Client: How can a nanobody hold a site where greasy leucines and alanines lie among charged side chains? The target is an SRPBCC family protein from Actinomycetes, possibly just one domain of it.

Target sequence: MEWTGQRYADGPTVALEAYVAAPPERVWDLVGDIHLMARISGELQTVAWLDGATGPAVGHRFAGHNEHQAIGRWSTTSYVVECERPYRFAWAVEDPETPVATWRFTVRPEGAGCVVEQWVRLGPAPSRLSQAIARMPDKEQQIVFVRMREFERGIAANLAAVKQLAEEPGPPDQAGPPDQADQAEQPDGAPAPSPASA

Starting nanobody: QVQLQESGGGSVQPGGSLTLSCAASGYTSVIITMGWFRQAPGKENEGVAAISISDGSTTYADSVKGRFTISRDNAKDTVYLRMNSLKPEDTAIYYCASLSRLGDTDTRKRYWGQGTQVTVSS

Predicted structure:
Amino acid sequence: MEWTGQRYADGPTVALEAYVAAPPERVWDLVGDIHLMARISGELQTVAWLDGATGPAVGHRFAGHNEHQAIGRWSTTSYVVECERPYRFAWAVEDPETPVATWRFTVRPEGAGCVVEQWVRLGPAPSRLSQAIARMPDKEQQIVFVRMREFERGIAANLAAVKQLAEEPGPPDQAGPPDQADQAEQPDGAPAPSPASA
Amino acid sequence: QVQLQESGGGSVQPGGSLTLSCAASGYTSVIITMGWFRQAPGKENEGVAAISISDGSTTYADSVKGRFTISRDNAKDTVYLRMNSLKPEDTAIYYCASLSRLGDTDTRKRYWGQGTQVTVSS
Repeated sequence: MEWTGQRYADGPTVALEAYVAAPPERVWDLVGDIHLMARISGELQTVAWLDGATGPAVGHRFAGHNEHQAIGRWSTTSYVVECERPYRFAWAVEDPETPVATWRFTVRPEGAGCVVEQWVRLGPAPSRLSQAIARMPDKEQQIVFVRMREFERGIAANLAAVKQLAEEPGPPDQAGPPDQADQAEQPDGAPAPSPASA
Repeated sequence: QVQLQESGGGSVQPGGSLTLSCAASGYTSVIITMGWFRQAPGKENEGVAAISISDGSTTYADSVKGRFTISRDNAKDTVYLRMNSLKPEDTAIYYCASLSRLGDTDTRKRYWGQGTQVTVSS
């Protein structure tokens, strides 16, 4: 990630994309599975749908409980704000109108497969990052840059894992031994910041 | 880092023609695709045309097929959008964009130019 000198109030964004040789529906079902995506991230420890929800839909909420070596522990509530299978899945952290962060997956058909994008916007509401900035206001640009670089690395790891899982030959061992069906190797890349974190 | 510089925008009457150009600089060896997006007032950004750097294959939005042509100068890191038979609905800010590999991974990052205005009015 290149230095841009962005500040918190600039609403910084980062996005990456990857081609996936699998149907868009398969990819969307992976990225919409909050439990799977949490297992990829090193920050997100637990995640749960709230209010009796069992999956993604606009207005559904989920809790995330996060741990980061430098930040500590925190909890978030996230609100699904877009959900259009197989194309879009997005959520707003802490408040759907003025979130501390907004996350989005977009899946578009391309050739025999699809392109998946993950995108994040920081702010506009104050977050734990805003507290760090308040302690060192002359370091705001550096603090924002480091956080956005962490998000970029996390997005790269998420997309690599989604690609690997989606491109596996059909459900492994659908016709074979059951004990191999769920054992696709996932990358142990640097953990992404939790989708529920800001 | 990839940097993109557009030129060639302007005003033209309906039925007229313009050619946009986009010069890439910086880490141009990692560019996979270059192309054009546009944003009309009150509308979302939409893809217009793209060209693959490796094999020269092209794609077009349905709304511009047969009227617009994307091409690349093989000796330069420059792409062109020749726009013919322009219509008022082609009025937009046109952005050059590149899609680049991140290191040796399959993940890619899109870089954007500053945009150039195209106005088609009688």

Consultant: It has to cover nonpolar surface while accommodating the charges beside it. In the starting design, the CDR3 loop meets target strand residues Leu16 and Glu17 and a helix carrying Glu152, Ala156, Leu159 and Lys163. Numbering is sequential along each chain, with no antibody scheme. All structures and binding changes here are computed, not measured.

Client: Take the starting design as the reference. Binder Asp106 rests against target Lys163. Is p.Asp106Glu a gain or a loss?

Consultant: A predicted loss. The variant has no reliable pose, so its contacts are unknown. The charge is preserved, which suggests that the extra length is unwelcome.

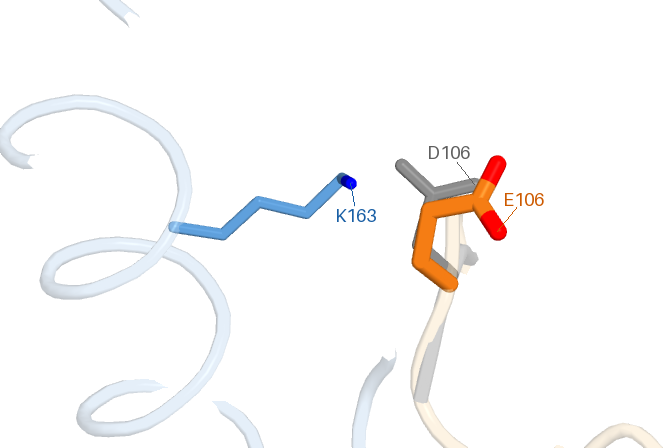
The p.Asp106Glu change beside target Lys163, with the old side chain gray, the new one orange and target residues blue. In every panel, a dashed line is a polar contact in that particular model; the discussion ignores those that don't recur across predictions.

Client: Binder Arg110 forms a salt bridge with target Glu17 but lies near the like charge of target Arg108. Is binding worse or better with p.Arg110Tyr?

Consultant: Worse, as modelled, with no dependable placement. Tyrosine would remove both repulsion and salt bridge, and the bridge may matter more.

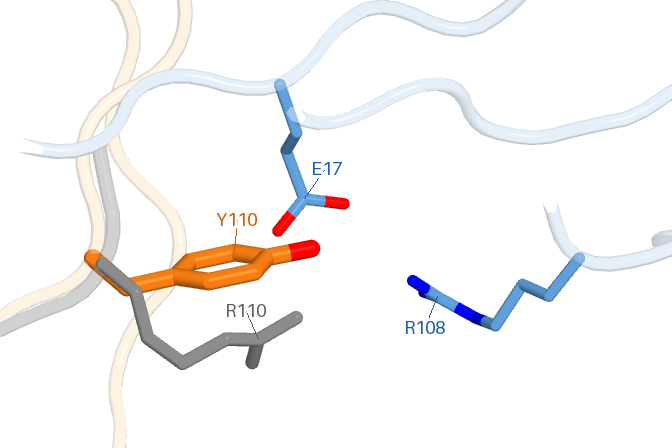
The p.Arg110Tyr change, laid onto the earlier pose, with target Glu17 and Arg108.

Client: Back to Asp106, against target Lys163. True or false: p.Asp106Ser weakens binding.

Consultant: True, it is predicted to weaken, and the pose is uncertain. A shorter, neutral polar side chain does not help either, and no contacts are available to explain why.

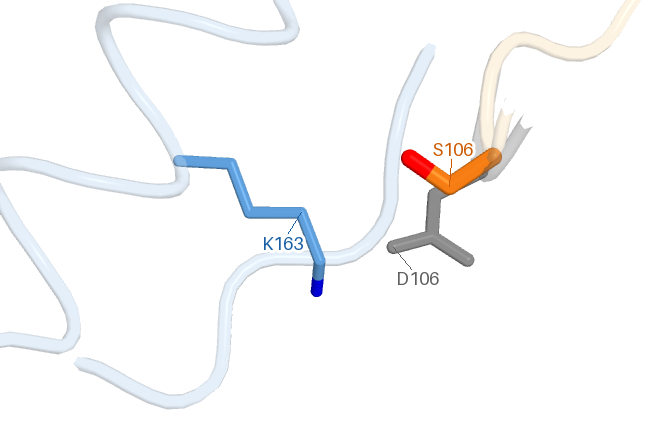
The p.Asp106Ser change, laid onto the earlier pose, with target Lys163.

Client: Binder Lys109 lies against target Leu16 and pairs with target Glu152. Does p.Lys109Phe lose or gain affinity?

Consultant: It loses predicted affinity, and no convincing pose emerges. Lysine offers a hydrocarbon stem to the leucine and a positive tip to the glutamate. Phenylalanine can do only the nonpolar job, a likely reason for the loss.

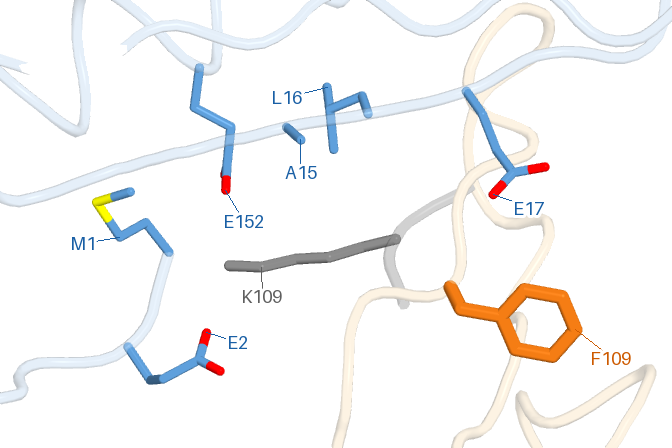
The p.Lys109Phe change, laid onto the earlier pose, with target residues including Glu2, Leu16 and Glu152.

Client: Binder Thr107 sits on target Ala156 and Leu159. Would p.Thr107Val loosen the grip?

Consultant: No, the modelled grip tightens greatly, and this variant becomes the reference. Val107 keeps both contacts and adds target Leu16, spanning helix and strand. Valine has nearly threonine's shape, with a methyl replacing the hydroxyl, so it probably fits the same space without burying a polar group in a greasy patch.

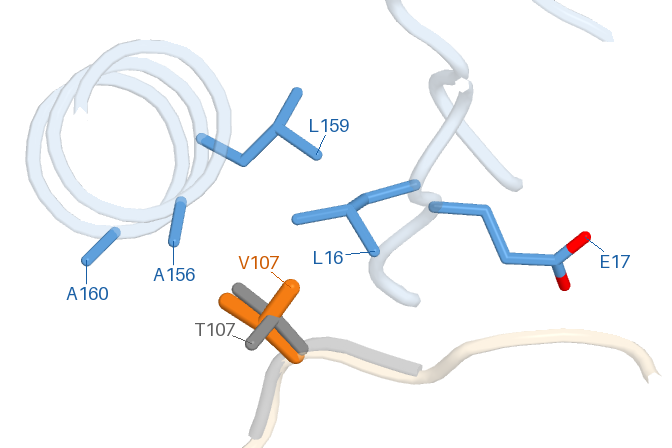
The p.Thr107Val change among target Leu16, Glu17, Ala156, Leu159 and Ala160.

Client: Binder Leu102 also touches target Leu16. Is p.Leu102Met worth keeping?

Consultant: Not especially; computed binding barely changes, so leucine stays. Methionine keeps the Leu16 contact and reaches target Glu152. Either nonpolar side chain seems adequate, and the added contact brings no evident benefit.

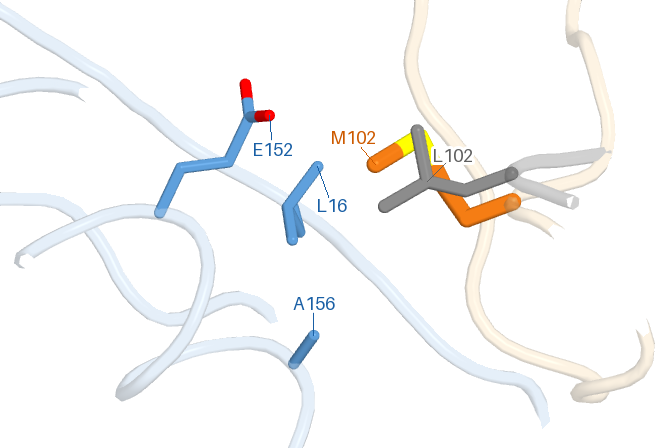
The p.Leu102Met change with target Leu16, Glu152 and Ala156.

Client: What about p.Asp106Tyr, where the aspartate meets target Lys163? Gain or loss?

Consultant: A large predicted loss against the Val107 reference, with no trustworthy pose. This part of the loop may have little room for a bulky ring.

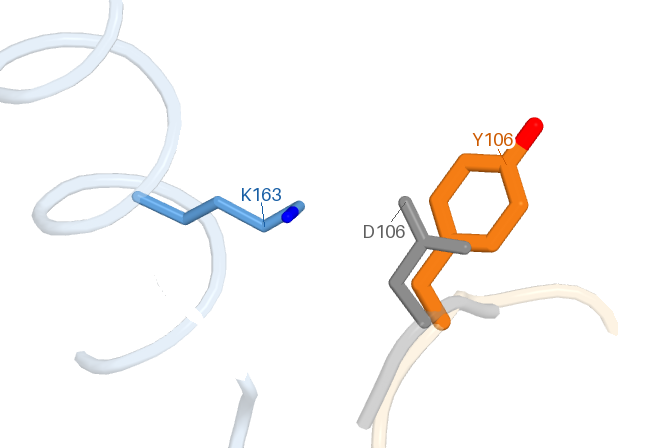
The p.Asp106Tyr change, laid onto the earlier pose, with target Lys163.

Client: Binder Val107 contacts target Leu16, Ala156 and Leu159. Is binding worse or better with p.Val107Phe?

Consultant: Far worse in the prediction, and the binder cannot be placed with confidence. Being nonpolar is apparently not enough: the ring is probably too large for the space valine fills.

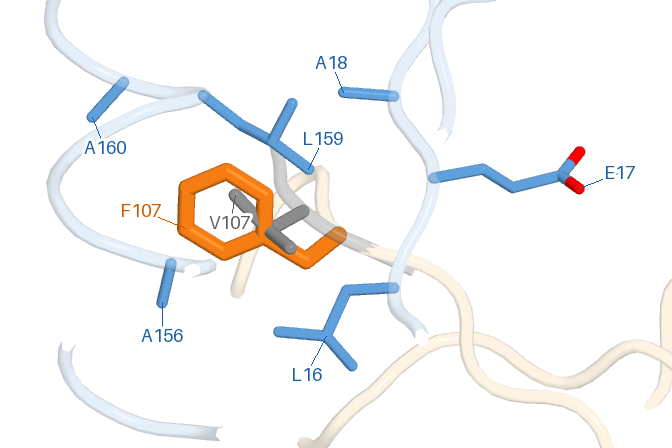
The p.Val107Phe change with target residues including Leu16, Ala156, Leu159 and Ala160.

Client: Binder Arg110 pairs with target Glu17, close to target Arg108. True or false: p.Arg110Lys makes a weaker binder.

Consultant: True, it is expected to be weaker. Lysine keeps both the salt bridge and the nearby like charge, so the contacts do not explain the drop. Arginine's broad, flat tip may engage the glutamate better than either lysine or tyrosine can.

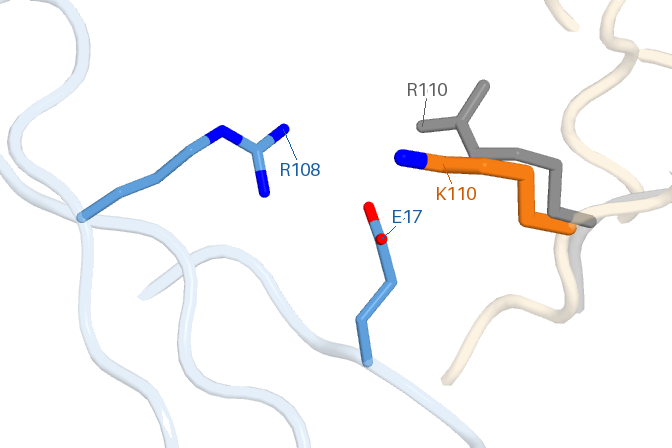
The p.Arg110Lys change with target Glu17 and Arg108.

Client: Does p.Leu102Glu, replacing the leucine against target Leu16, lose or gain affinity?

Consultant: It loses a great deal of predicted affinity and has no settled pose. Methionine is tolerated here, but glutamate would put a negative charge beside greasy Leu16 and acidic Glu152 of the target, plausibly a poor match for both.

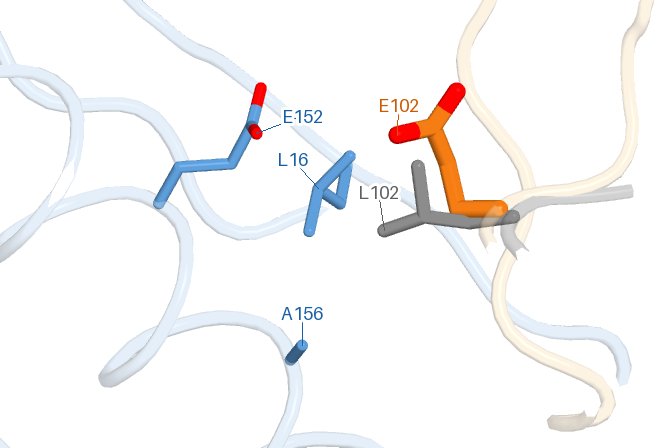
The p.Leu102Glu change with target Leu16, Glu152 and Ala156.

Client: Would p.Val107Pro loosen the grip where valine meets target Leu16, Ala156 and Leu159?

Consultant: Yes, the computed grip loosens sharply, leaving the pose in doubt. Proline is small and nonpolar, but it constrains the backbone. That could disturb the next binder residue, Arg108, whose main chain hydrogen-bonds to that of target Glu17.

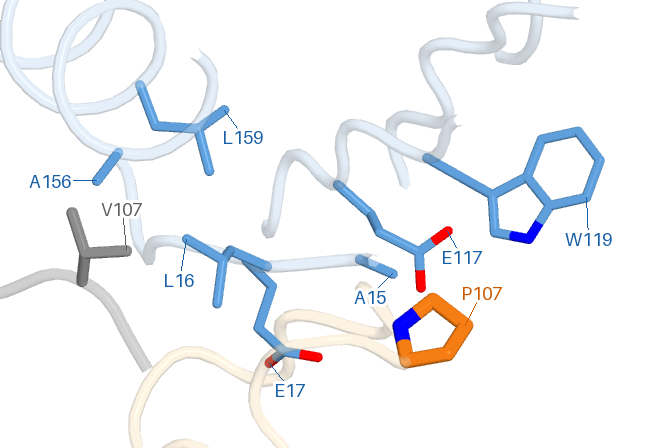
The p.Val107Pro change, laid onto the earlier pose, with target residues including Leu16, Glu17, Ala156 and Leu159.

Client: Binder Leu99 leans on target Glu17. Is p.Leu99Gly worth keeping?

Consultant: No, predicted binding declines. Glycine makes no lasting contact with the target, and the binder shifts, bringing its Val107 against target Ala160. That new contact apparently cannot make up for the leucine, which may also support the loop's shape.

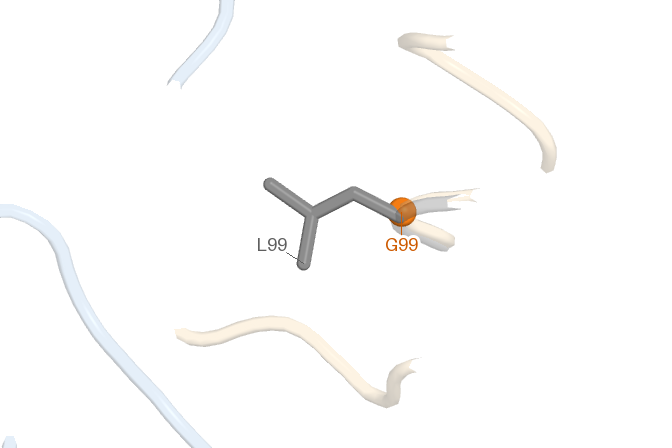
The p.Leu99Gly change, with the old binder laid onto the new pose and no target residue close enough to be drawn.

Client: And p.Leu99Phe, at that same contact with target Glu17? Gain or loss?

Consultant: A large loss, as modelled. Phenylalanine still touches Glu17, but the pose moves. Binder Leu102 picks up target Glu152, while binder Lys109 loses a salt bridge that it makes with target Glu2 in the reference. The ring may keep its local contact at the expense of the wider fit.

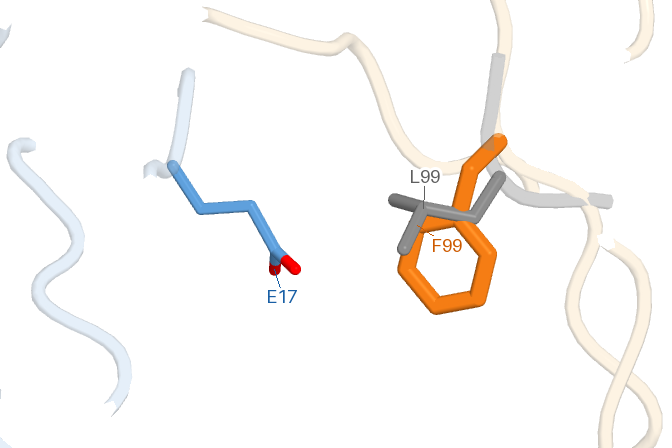
The p.Leu99Phe change with target Glu17.

Client: Is binding worse or better if p.Leu99Pro replaces that leucine beside target Glu17?

Consultant: Far worse by prediction, with no credible pose. Proline may distort the base of CDR3. Taken with glycine and phenylalanine, this suggests that both leucine's size and its ordinary backbone suit the position.

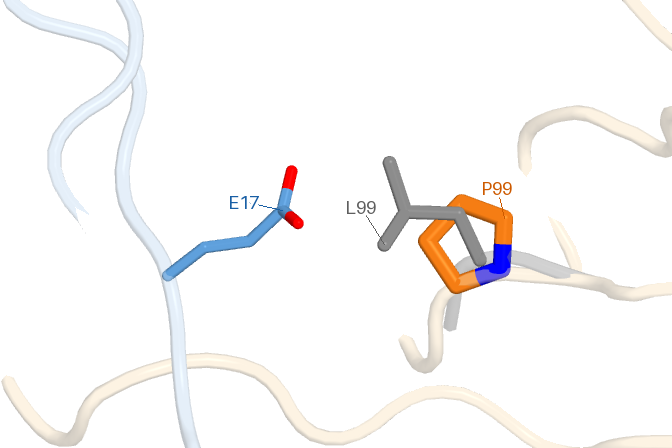
The p.Leu99Pro change, laid onto the earlier pose, with target Glu17.

Client: The reference still has Asp106 against target Lys163. True or false: p.Asp106Gly weakens binding.

Consultant: False, predicted binding strengthens, and this becomes the reference, with Gly106 and Val107 together. Glycine only grazes target Glu17, Ala18, Tyr19 and Lys163, but the pose shifts so that binder Thr105 and Val107 both meet target Ala160. Since glutamate, serine and tyrosine all fare worse than aspartate, the benefit probably comes from having no side chain, or from backbone angles that glycine adopts easily, letting the loop settle against the helix.

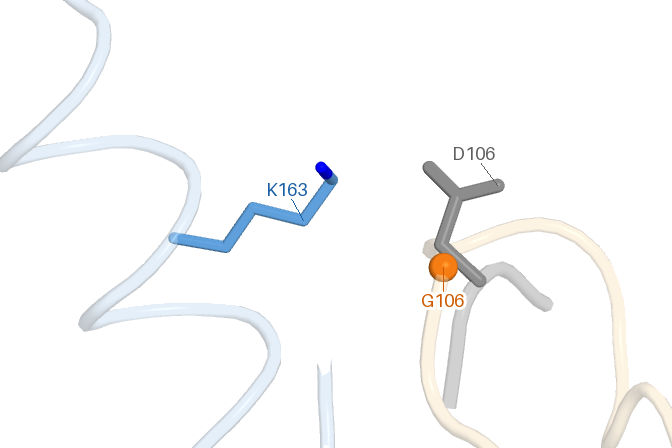
The p.Asp106Gly change with target Lys163.

Client: The binder's Arg108 now meets target Glu17 through a main-chain hydrogen bond, packing and a salt bridge, though it lies near the target's own Arg108. Does p.Arg108Tyr lose or gain affinity?

Consultant: It loses modelled affinity. Only the main-chain bond survives. The pose also shifts, parting binder Lys109 and Tyr111 from target Glu2. As at binder position 110, pairing with Glu17 seems worth the nearby repulsion, though the lost Glu2 contacts may contribute.

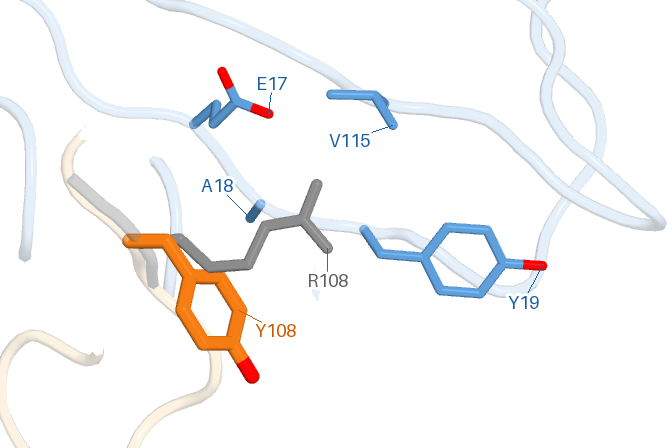
The p.Arg108Tyr change with target Glu17, Ala18, Tyr19 and Val115.

Client: Binder Tyr111 lies against target Glu2 and hydrogen-bonds to it. Would p.Tyr111Glu loosen the grip?

Consultant: No, the predicted grip stays about the same, and tyrosine is retained. Glu111 has no persistent target contact, the pose shifts, and binder Lys109 loses its bridge to Glu2. Those contacts, at the target's possibly mobile N-terminus, may therefore count for little.

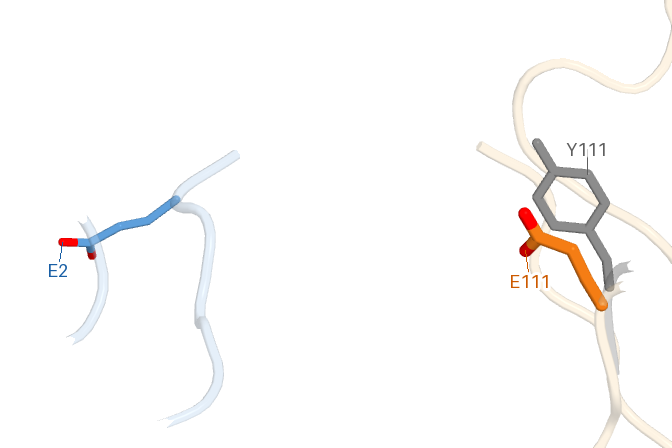
The p.Tyr111Glu change with target Glu2.

Client: Which design comes out best overall?

Consultant: The one carrying p.Asp106Gly and p.Thr107Val. It is predicted to bind far better than the start, although confidence in its interface is only moderate.

Final nanobody: QVQLQESGGGSVQPGGSLTLSCAASGYTSVIITMGWFRQAPGKENEGVAAISISDGSTTYADSVKGRFTISRDNAKDTVYLRMNSLKPEDTAIYYCASLSRLGDTGVRKRYWGQGTQVTVSS

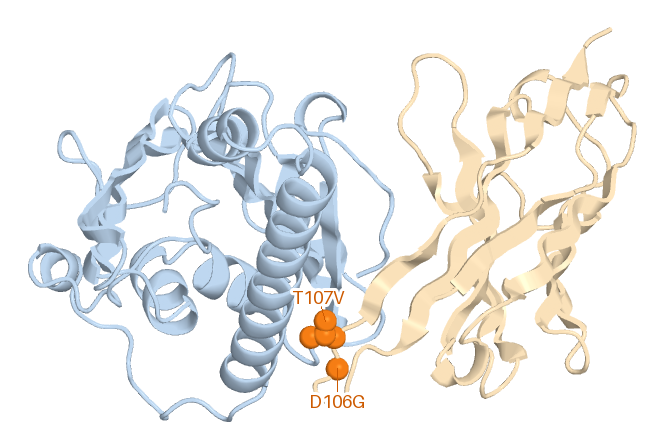
The whole final complex, with the target pale blue, the binder pale orange and the side chains that differ from the start as orange spheres.

Client: So what does this target want from a binder?

Consultant: The predictions favor a compact nonpolar side chain, valine, at binder position 107, on the patch formed by target Leu16, Ala156, Leu159 and Ala160, with glycine just before it. They favor leucine at 99, and leucine or methionine at 102 to cover target Leu16.

Around that core, they favor positive charges: binder arginines at 108 and 110 for target Glu17, with the main-chain bond from 108 intact, and lysine at 109 for target Leu16 and Glu152. Contacts with target Glu2 appear more dispensable.

They disfavor aromatic rings at binder positions 99 and 106 through 110, proline at 99 or 107, glycine at 99, and a negative charge at 102. Even the conservative swaps to glutamate at 106 and lysine at 110 carry a predicted cost, so shape seems to matter here as well as charge.